Nanobody substitutions against a Kribbella DUF4180 protein

The target is a DUF4180 domain-containing protein from Kribbella, or possibly one domain of it. Its site spans parts of helices, a strand and neighbouring loops, mixing tyrosines with acidic side chains.

Target sequence: MTDQVVKYGGHVVVAVSPDGPPIKTDQDVVDLIASHYYDEVEWFALPVERLDDAFFGLSSRIAGDIVQRFVMYGHQLAIVGDISHHLADSSNLRAFVDEANRGRQVWFLPDLTTLTERLSA

Starting nanobody: DVQLQESGGGLVQAGGSLRLSCAASGSISSFAQAGWWRQAPGKEREFVARIFSVGIIFLADSVKGRFTISIDSAENTLALQMNRLKPEDTAVYYCFARNERSYWGQGTQVTVSS

Co-folded model of the target and the binder:
């Protein structure tokens, strides 16, 4: 599978392939953005398959660092997939996800369709 | 609402140079990224150059070594220096800037005669 560029409601989204190594460092984010430098990308939709469990452990700082890196490059981030088992284990993560979904920097959504619907609103 | 306005386009002979400028109604340096795209007649709009506020620059392969992108914070402009111009560089050039929303200029025509 390769990354897919989706244009919906006037928005350009990169649906990142679930196949590939985990995205976890600043360089991983830079490399991802660089691979799409010729597209007018607004949102990167990262499937949960591309994230280690450590991303969902807030004490690791991985989630905050990754989100900040996307914001610094002028991109928004959607984490796409089922994270219910992480949410069951952590009230701090539930609070983080709830707050994130009220903002516009990072969204945690079940699927790409939900992302495209929110962008249409 | 941010307004972007390009200037500096025109007619130039092959091998010549032009400098495009893009003025912003807000601070151009406050955007996470800014850049230039172009559209030739009958073709789709294509990427030319991009500069991120963190200092990283990308150029399309077709313009590497010939074009330079920069931000002049004192004049609040984004610039594209175009050297060794070729007829295939003929296009309307659009300024672009983005944080959470993308802003586009109206475009400036560059015509390179052979």
């Amino acid at each position: 599978m390769t990354d897919q560029v989706v244009k919906y409601g006037g928005h350009v989204v990169v649906a990142v392939s679930p196949d590939g190594p985990p995205i976890k460092t600043d360089q991983d984010v830079v490399d991802l953005i660089a691979s799409h430098y010729y597209d007018e990308v607004e949102w990167f939709a990262l499937p949960v398959e591309r994230l280690d469990d450590a991303f969902f452990g807030l004490s690791s700082r991985i989630a905050g660092d990754i989100v900040q890196r996307f914001v610094m490059y002028g991109h928004q981030l959607a984490i796409v997939g089922d994270i219910s088992h992480h949410l069951a284990d952590s009230s701090n993560l539930r609070a983080f996800v709830d707050e994130a979904n009220r903002g516009r920097q990072v969204w945690f959504l079940p699927d790409l369709t939900t992302l495209t619907e929110r962008l249409s609103a | 609402d941010v307004q972007l306005q390009e200037s500096g386009g025109g007619l130039v002979q092959a091998g010549g140079s032009l400098r495009l400028s893009c003025a912003a109604s807000g601070s151009i340096s406050s955007f996470a990224q800014a850049g230039w795209w172009r559209q030739a007649p009958g073709k789709e709009r294509e990427f030319v150059a991009r500069i991120f506020s963190v200092g990283i620059i990308f150029l399309a392969d077709s313009v590497k070594g010939r074009f330079t992108i920069s931000i002049d914070s004192a004049e609040n402009t984004l610039a594209l220096q175009m050297n060794r111009l070729k007829p295939e560089d003929t296009a309307v050039y659009y300024c672009f800037a983005r944080n959470e929303r993308s802003y586009w200029g109206q475009g400036t025509q560059v015509t390179v005669s052979s």

Residues are numbered sequentially along each chain, without an antibody numbering scheme. Every structure and outcome here was computed by a prediction model, and none was measured in an assay. Each round was compared with the parent sequence, the best design up to that point.

Round 1. N99Q+S102K changed CDR3, where N99 grazed target G74 and Q76 and S102 hydrogen-bonded to target E40. With both in place, the binder was predicted to fall far short of the parent sequence. No reliable complex emerged. Losing the serine's hydrogen bond may have mattered, but the two effects could not be separated.

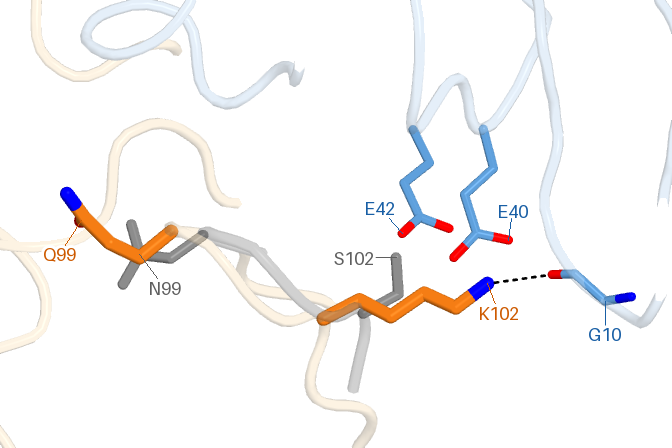
N99Q+S102K near target G10, E40 and E42, with old side chains gray, new ones orange and target residues blue. Only one of the repeated predictions is pictured each time, with dashes for its possible hydrogen bonds; the text goes by what most predictions agree on, which may be fewer bonds.

Round 2. A32V+F58M+R98Y touched every CDR. A32 rested on target Y73, and F58 on target A34 and Y37. R98 formed a salt bridge with target E42 and hydrogen bonds to Q76 and the G74 backbone. Once these substitutions were made, the modelled interaction was severely undermined. The binder had no dependable placement, and no single change could be blamed.

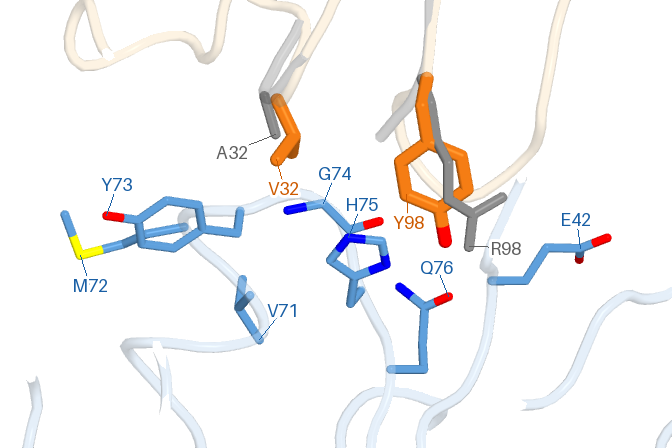
R98Y and A32V, laid onto the parent's pose, near target E42 and V71 through Q76.

Round 3. R101N replaced a CDR3 arginine that had no lasting target contact. With the parent sequence as the baseline, it left predicted affinity about level and was not kept. N101 brushed target R104 and the binder's E100 backbone hydrogen-bonded to target Q76, apparently to little effect.

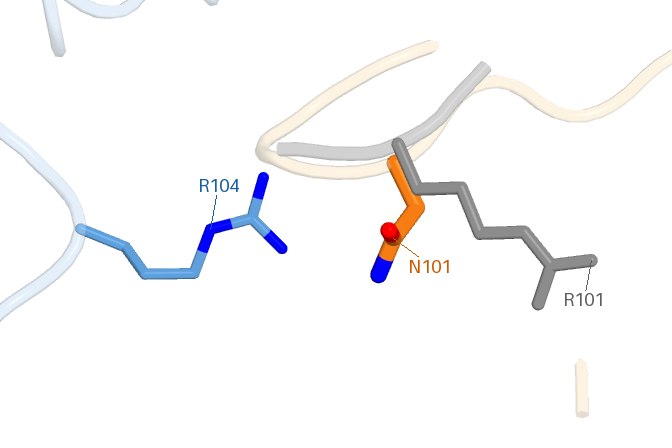
R101N beside target R104.

Round 4. R50N+R98G replaced two arginines. R50, in CDR2, lay against target Y37 and hydrogen-bonded to the Y37 and D39 backbones, while R98 reached target E42, G74 and Q76. The binder bearing both greatly underperformed the parent sequence in the prediction. Its position was unresolved, plausibly because two long, positive side chains had been removed from an acidic surface.

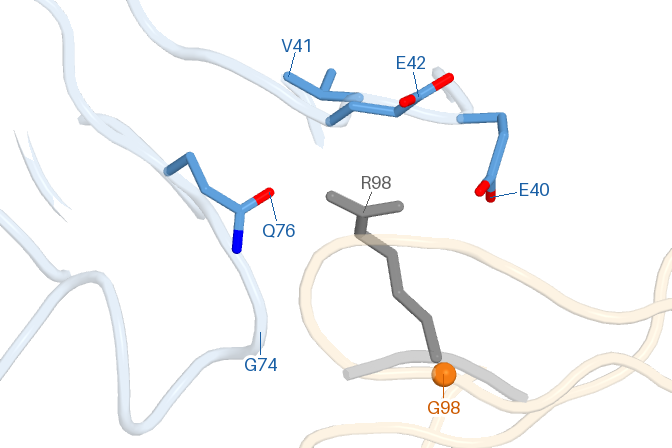
R98G, laid onto the parent's pose, near target E40, V41, E42, G74 and Q76.

Round 5. R98W alone changed the arginine contacting target E42, G74 and Q76. As a result, much predicted affinity was lost. There was no credible pose to inspect, but a bulky, neutral ring probably could not stand in for a flexible, charged chain here.

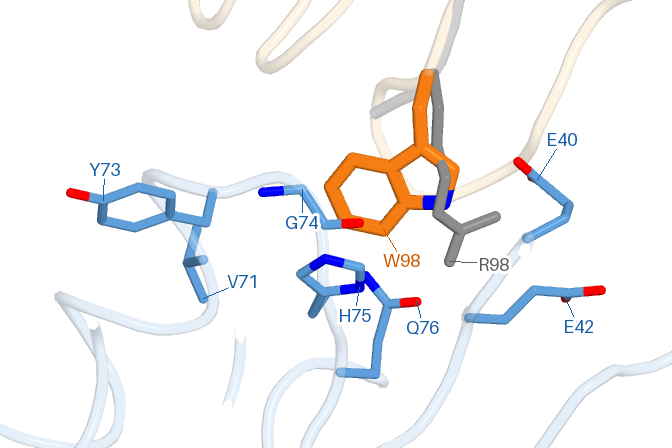
R98W, laid onto the parent's pose, near target E40, E42, V71 and Y73 through Q76.

Round 6. F52Y+E100I+R101N altered CDR2 and CDR3. F52 sat against target Y73, E100 skimmed target Q76, R104 and Q105, and R101 had no regular partner. Predicted binding improved, and this became the parent sequence. Y52 kept its contact with target Y73, reached I33 and hydrogen-bonded to H75. I100 packed against target R104 and Q105, and N101 hydrogen-bonded to R104. Since R101N alone had been neutral, the gain likely needed the new hydroxyl or the isoleucine packing.

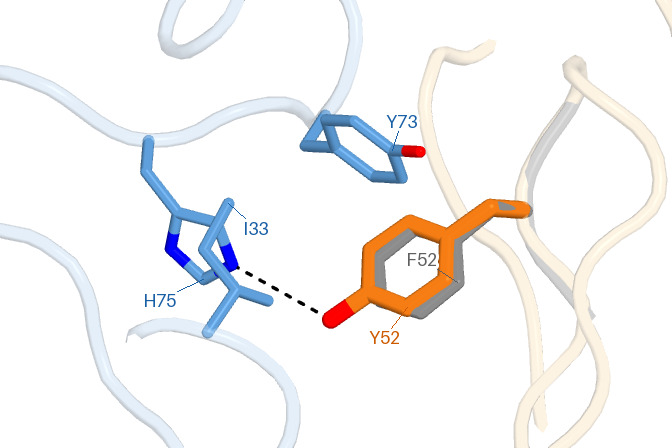
F52Y among target I33, Y73 and H75.

Round 7. A34M+I56P changed a CDR1 alanine with no stable target contact and a CDR2 isoleucine lying on target Y73. With these in place, the binder was predicted to outbind the parent sequence, and both were carried forward. M34 still had no steady contact, P56 stayed on target Y73, and the binder's V54 gained packing against target M72. Proline may have stiffened the loop, or methionine may have helped from within the nanobody.

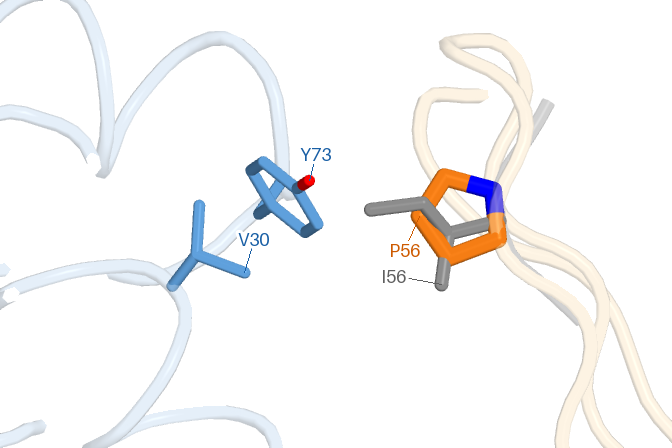
I56P near target V30 and Y73.

Round 8. R98H returned to the arginine facing target E42, G74 and Q76. Once it was made, the computed interaction weakened. H98 retained the hydrogen bonds but not the salt bridge. The binder's Y52 gained packing on target H75, while its A32 and Q33 lost contacts with target Y73. A shorter, mostly neutral ring may have held its partners only by shifting CDR1.

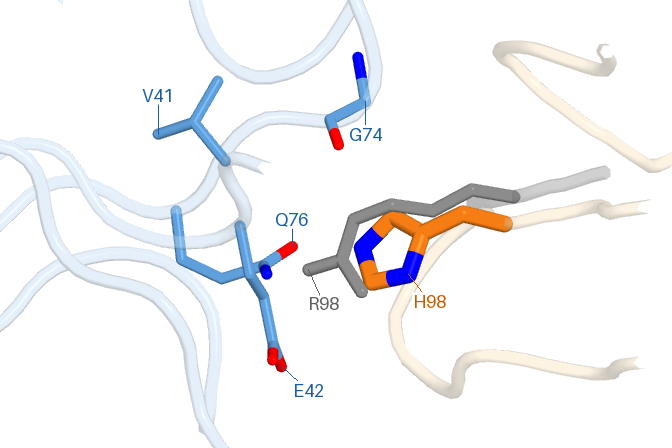
R98H near target V41, E42, G74 and Q76.

Round 9. L59N replaced a CDR2 leucine at the fringe of target Y37. It kept predicted affinity near the parent's baseline and was not adopted. N59 was equally peripheral, suggesting that this side chain contributed little.

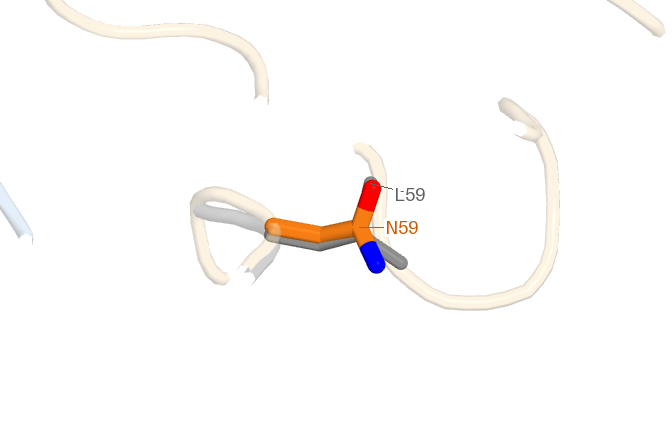
L59N, with no target residue close enough to be drawn.

Round 10. F58L replaced the CDR2 ring covering target A34 and Y37. The binder bearing it was predicted to underperform the parent sequence. L58 reached only target Y37. The binder's D61 gained a hydrogen bond to target Y38, but its Y52 lost the one to target H75. Leucine was probably too small to cover the patch.

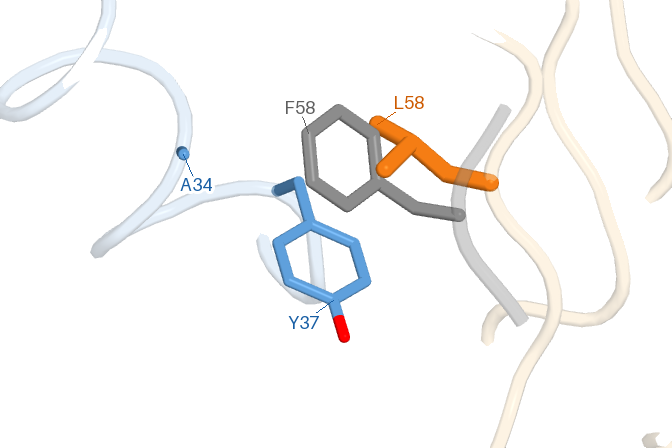
F58L beside target A34 and Y37.

Round 11. Y52W enlarged the residue that packed against target I33 and Y73 and hydrogen-bonded to H75. As a result, the model showed a loss of affinity. W52 added packing on target Y37 and a hydrogen bond to the Y73 backbone, but gave up the bond to H75. Extra surface apparently did not make up for the tyrosine hydroxyl.

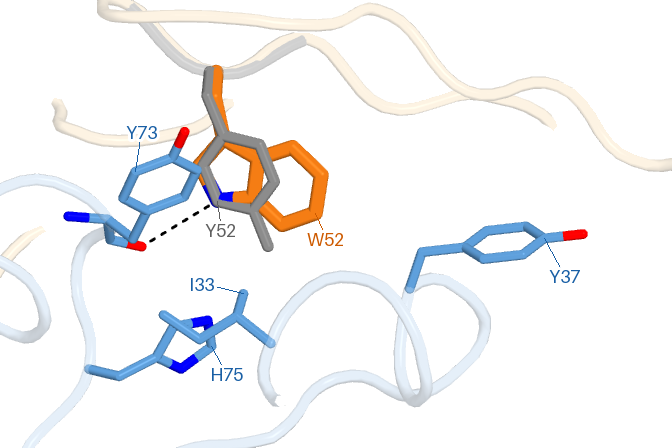
Y52W among target I33, Y37, Y73 and H75.

Round 12. A32V+Y52F changed the CDR1 alanine on target Y73 and the tyrosine contacting target I33, Y73 and H75. Predicted binding worsened sharply. V32 packed on target G74 instead of Y73, and F52 retained only Y73. Valine's bulk and the missing hydroxyl could each have contributed.

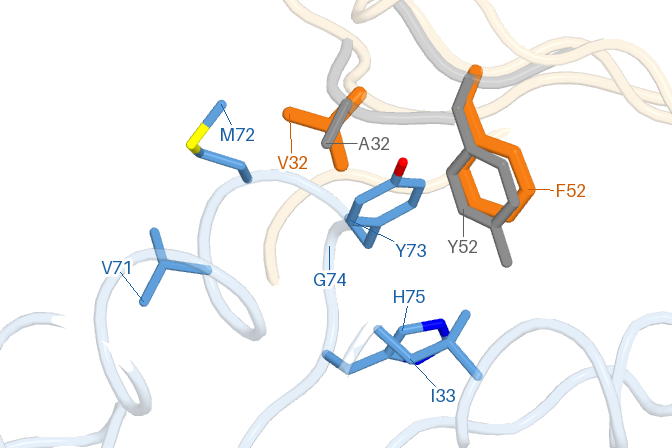
A32V+Y52F near target I33 and V71 through H75.

Round 13. Q33H replaced a CDR1 glutamine that hydrogen-bonded to the backbones of target Y73 and G74. With it in place, the modelled binder outbound the parent sequence and succeeded it. H33 kept the Y73 bond, packed on target E40 and G74, and hydrogen-bonded to E40. The binder's R50 gained a salt bridge with target E40, and its A60 and D61 engaged target Y38, though R98 lost its salt bridge with target E42. The polar ring seemed to link the site's acidic loop to the segment around Y73.

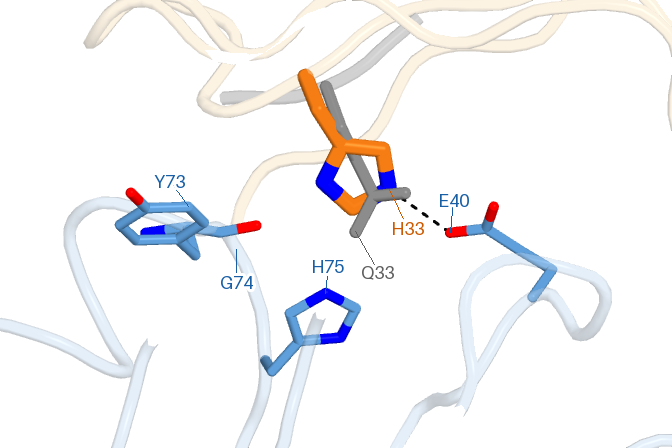
Q33H among target E40, Y73, G74 and H75.

Round 14. R50M+L59R altered CDR2. R50 bonded to the backbones of target Y37 and D39 and paired with E40, whereas L59 only grazed Y37. Once both were made, the predicted interaction was badly undermined. M50 and R59 scarcely reached target Y37. The binder's H33 lost target E40 and its A60 lost target Y38, despite salt bridges from binder R45 and R98 to target E40 and E42. Methionine cannot reproduce arginine's polar bonds, making R50M the likelier cause, though it was not tested alone.

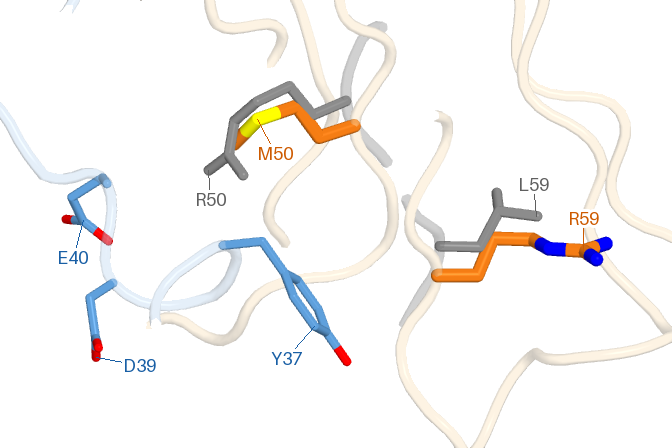
R50M+L59R near target Y37, D39 and E40.

Round 15. Y52Q replaced the tyrosine that lay on target Y73 and hydrogen-bonded to H75. Against the parent sequence, it lowered predicted affinity greatly. Q52 touched only target Y73. The binder's R50 traded its bond to the target Y37 backbone for bonds to Y73 and H75, and H33 lost packing on target E40 and G74. Polarity without the ring seemed unable to keep these neighbours in place.

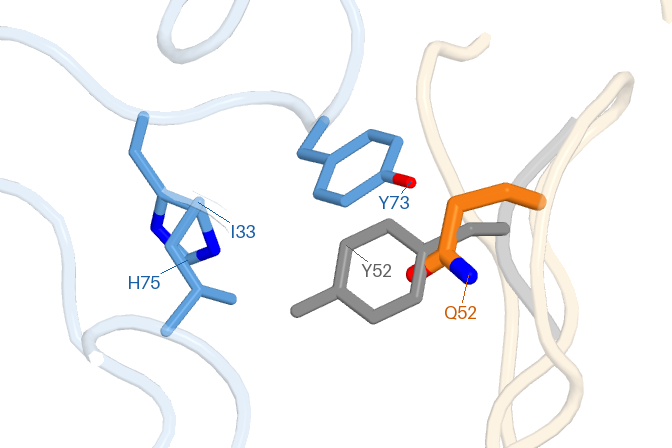
Y52Q near target I33, Y73 and H75.

Round 16. R98K changed the arginine that now packed on target E42 and hydrogen-bonded to Q76 and the G74 backbone. The binder bearing it outperformed the parent sequence in the prediction and was kept. K98 left target E42 but preserved the hydrogen bonds, while the binder's Y52 and I100 gained packing on target H75 and Q76, respectively. Lysine's smaller tip may have allowed a closer fit while retaining reach and charge.

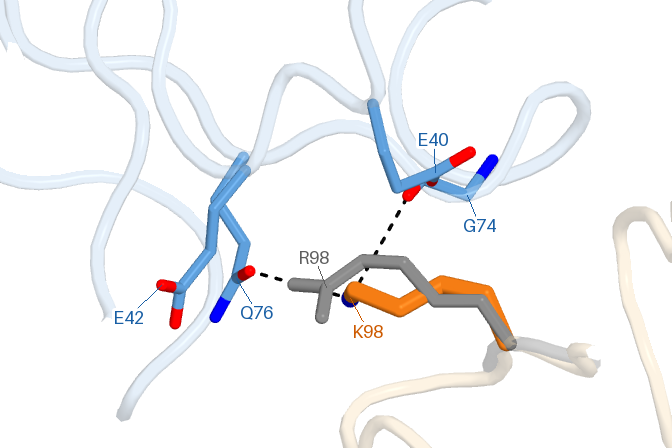
R98K near target E40, E42, G74 and Q76.

The best design carried Q33H+A34M+F52Y+I56P+R98K+E100I+R101N. Its interface was modelled with confidence, and it was predicted to bind far better than the starting nanobody.

Final nanobody: DVQLQESGGGLVQAGGSLRLSCAASGSISSFAHMGWWRQAPGKEREFVARIYSVGPIFLADSVKGRFTISIDSAENTLALQMNRLKPEDTAVYYCFAKNINSYWGQGTQVTVSS

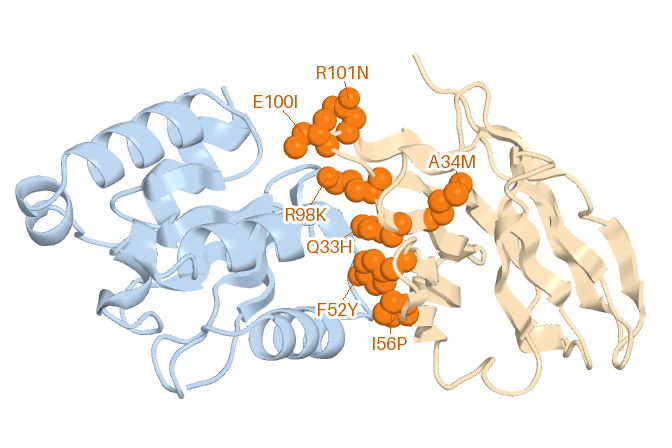
The final complex, with the target pale blue, the binder pale orange and side chains that differ from the start as orange spheres.

The predictions favored a binder that surrounded target Y73 with A32, Y52, V54 and P56, and covered target Y37 with the aromatic F47 and F58. Position 52 did best with both a ring and a hydroxyl for target H75. Around target E40, they favored histidine at 33 and arginine at 50, with binder W37 and F96 packing alongside. Position 98 suited a flexible, positive side chain, preferably lysine, bonding to target G74 and Q76; a salt bridge to E42 was dispensable. I100 and N101 met target R104, although their individual benefit was unproven.

The predictions argued against rings at binder position 98, tryptophan or glutamine at 52, and leucine at 58. Replacing R50, enlarging A32 and making N99Q+S102K also warranted caution, though these fared poorly only as combined substitutions.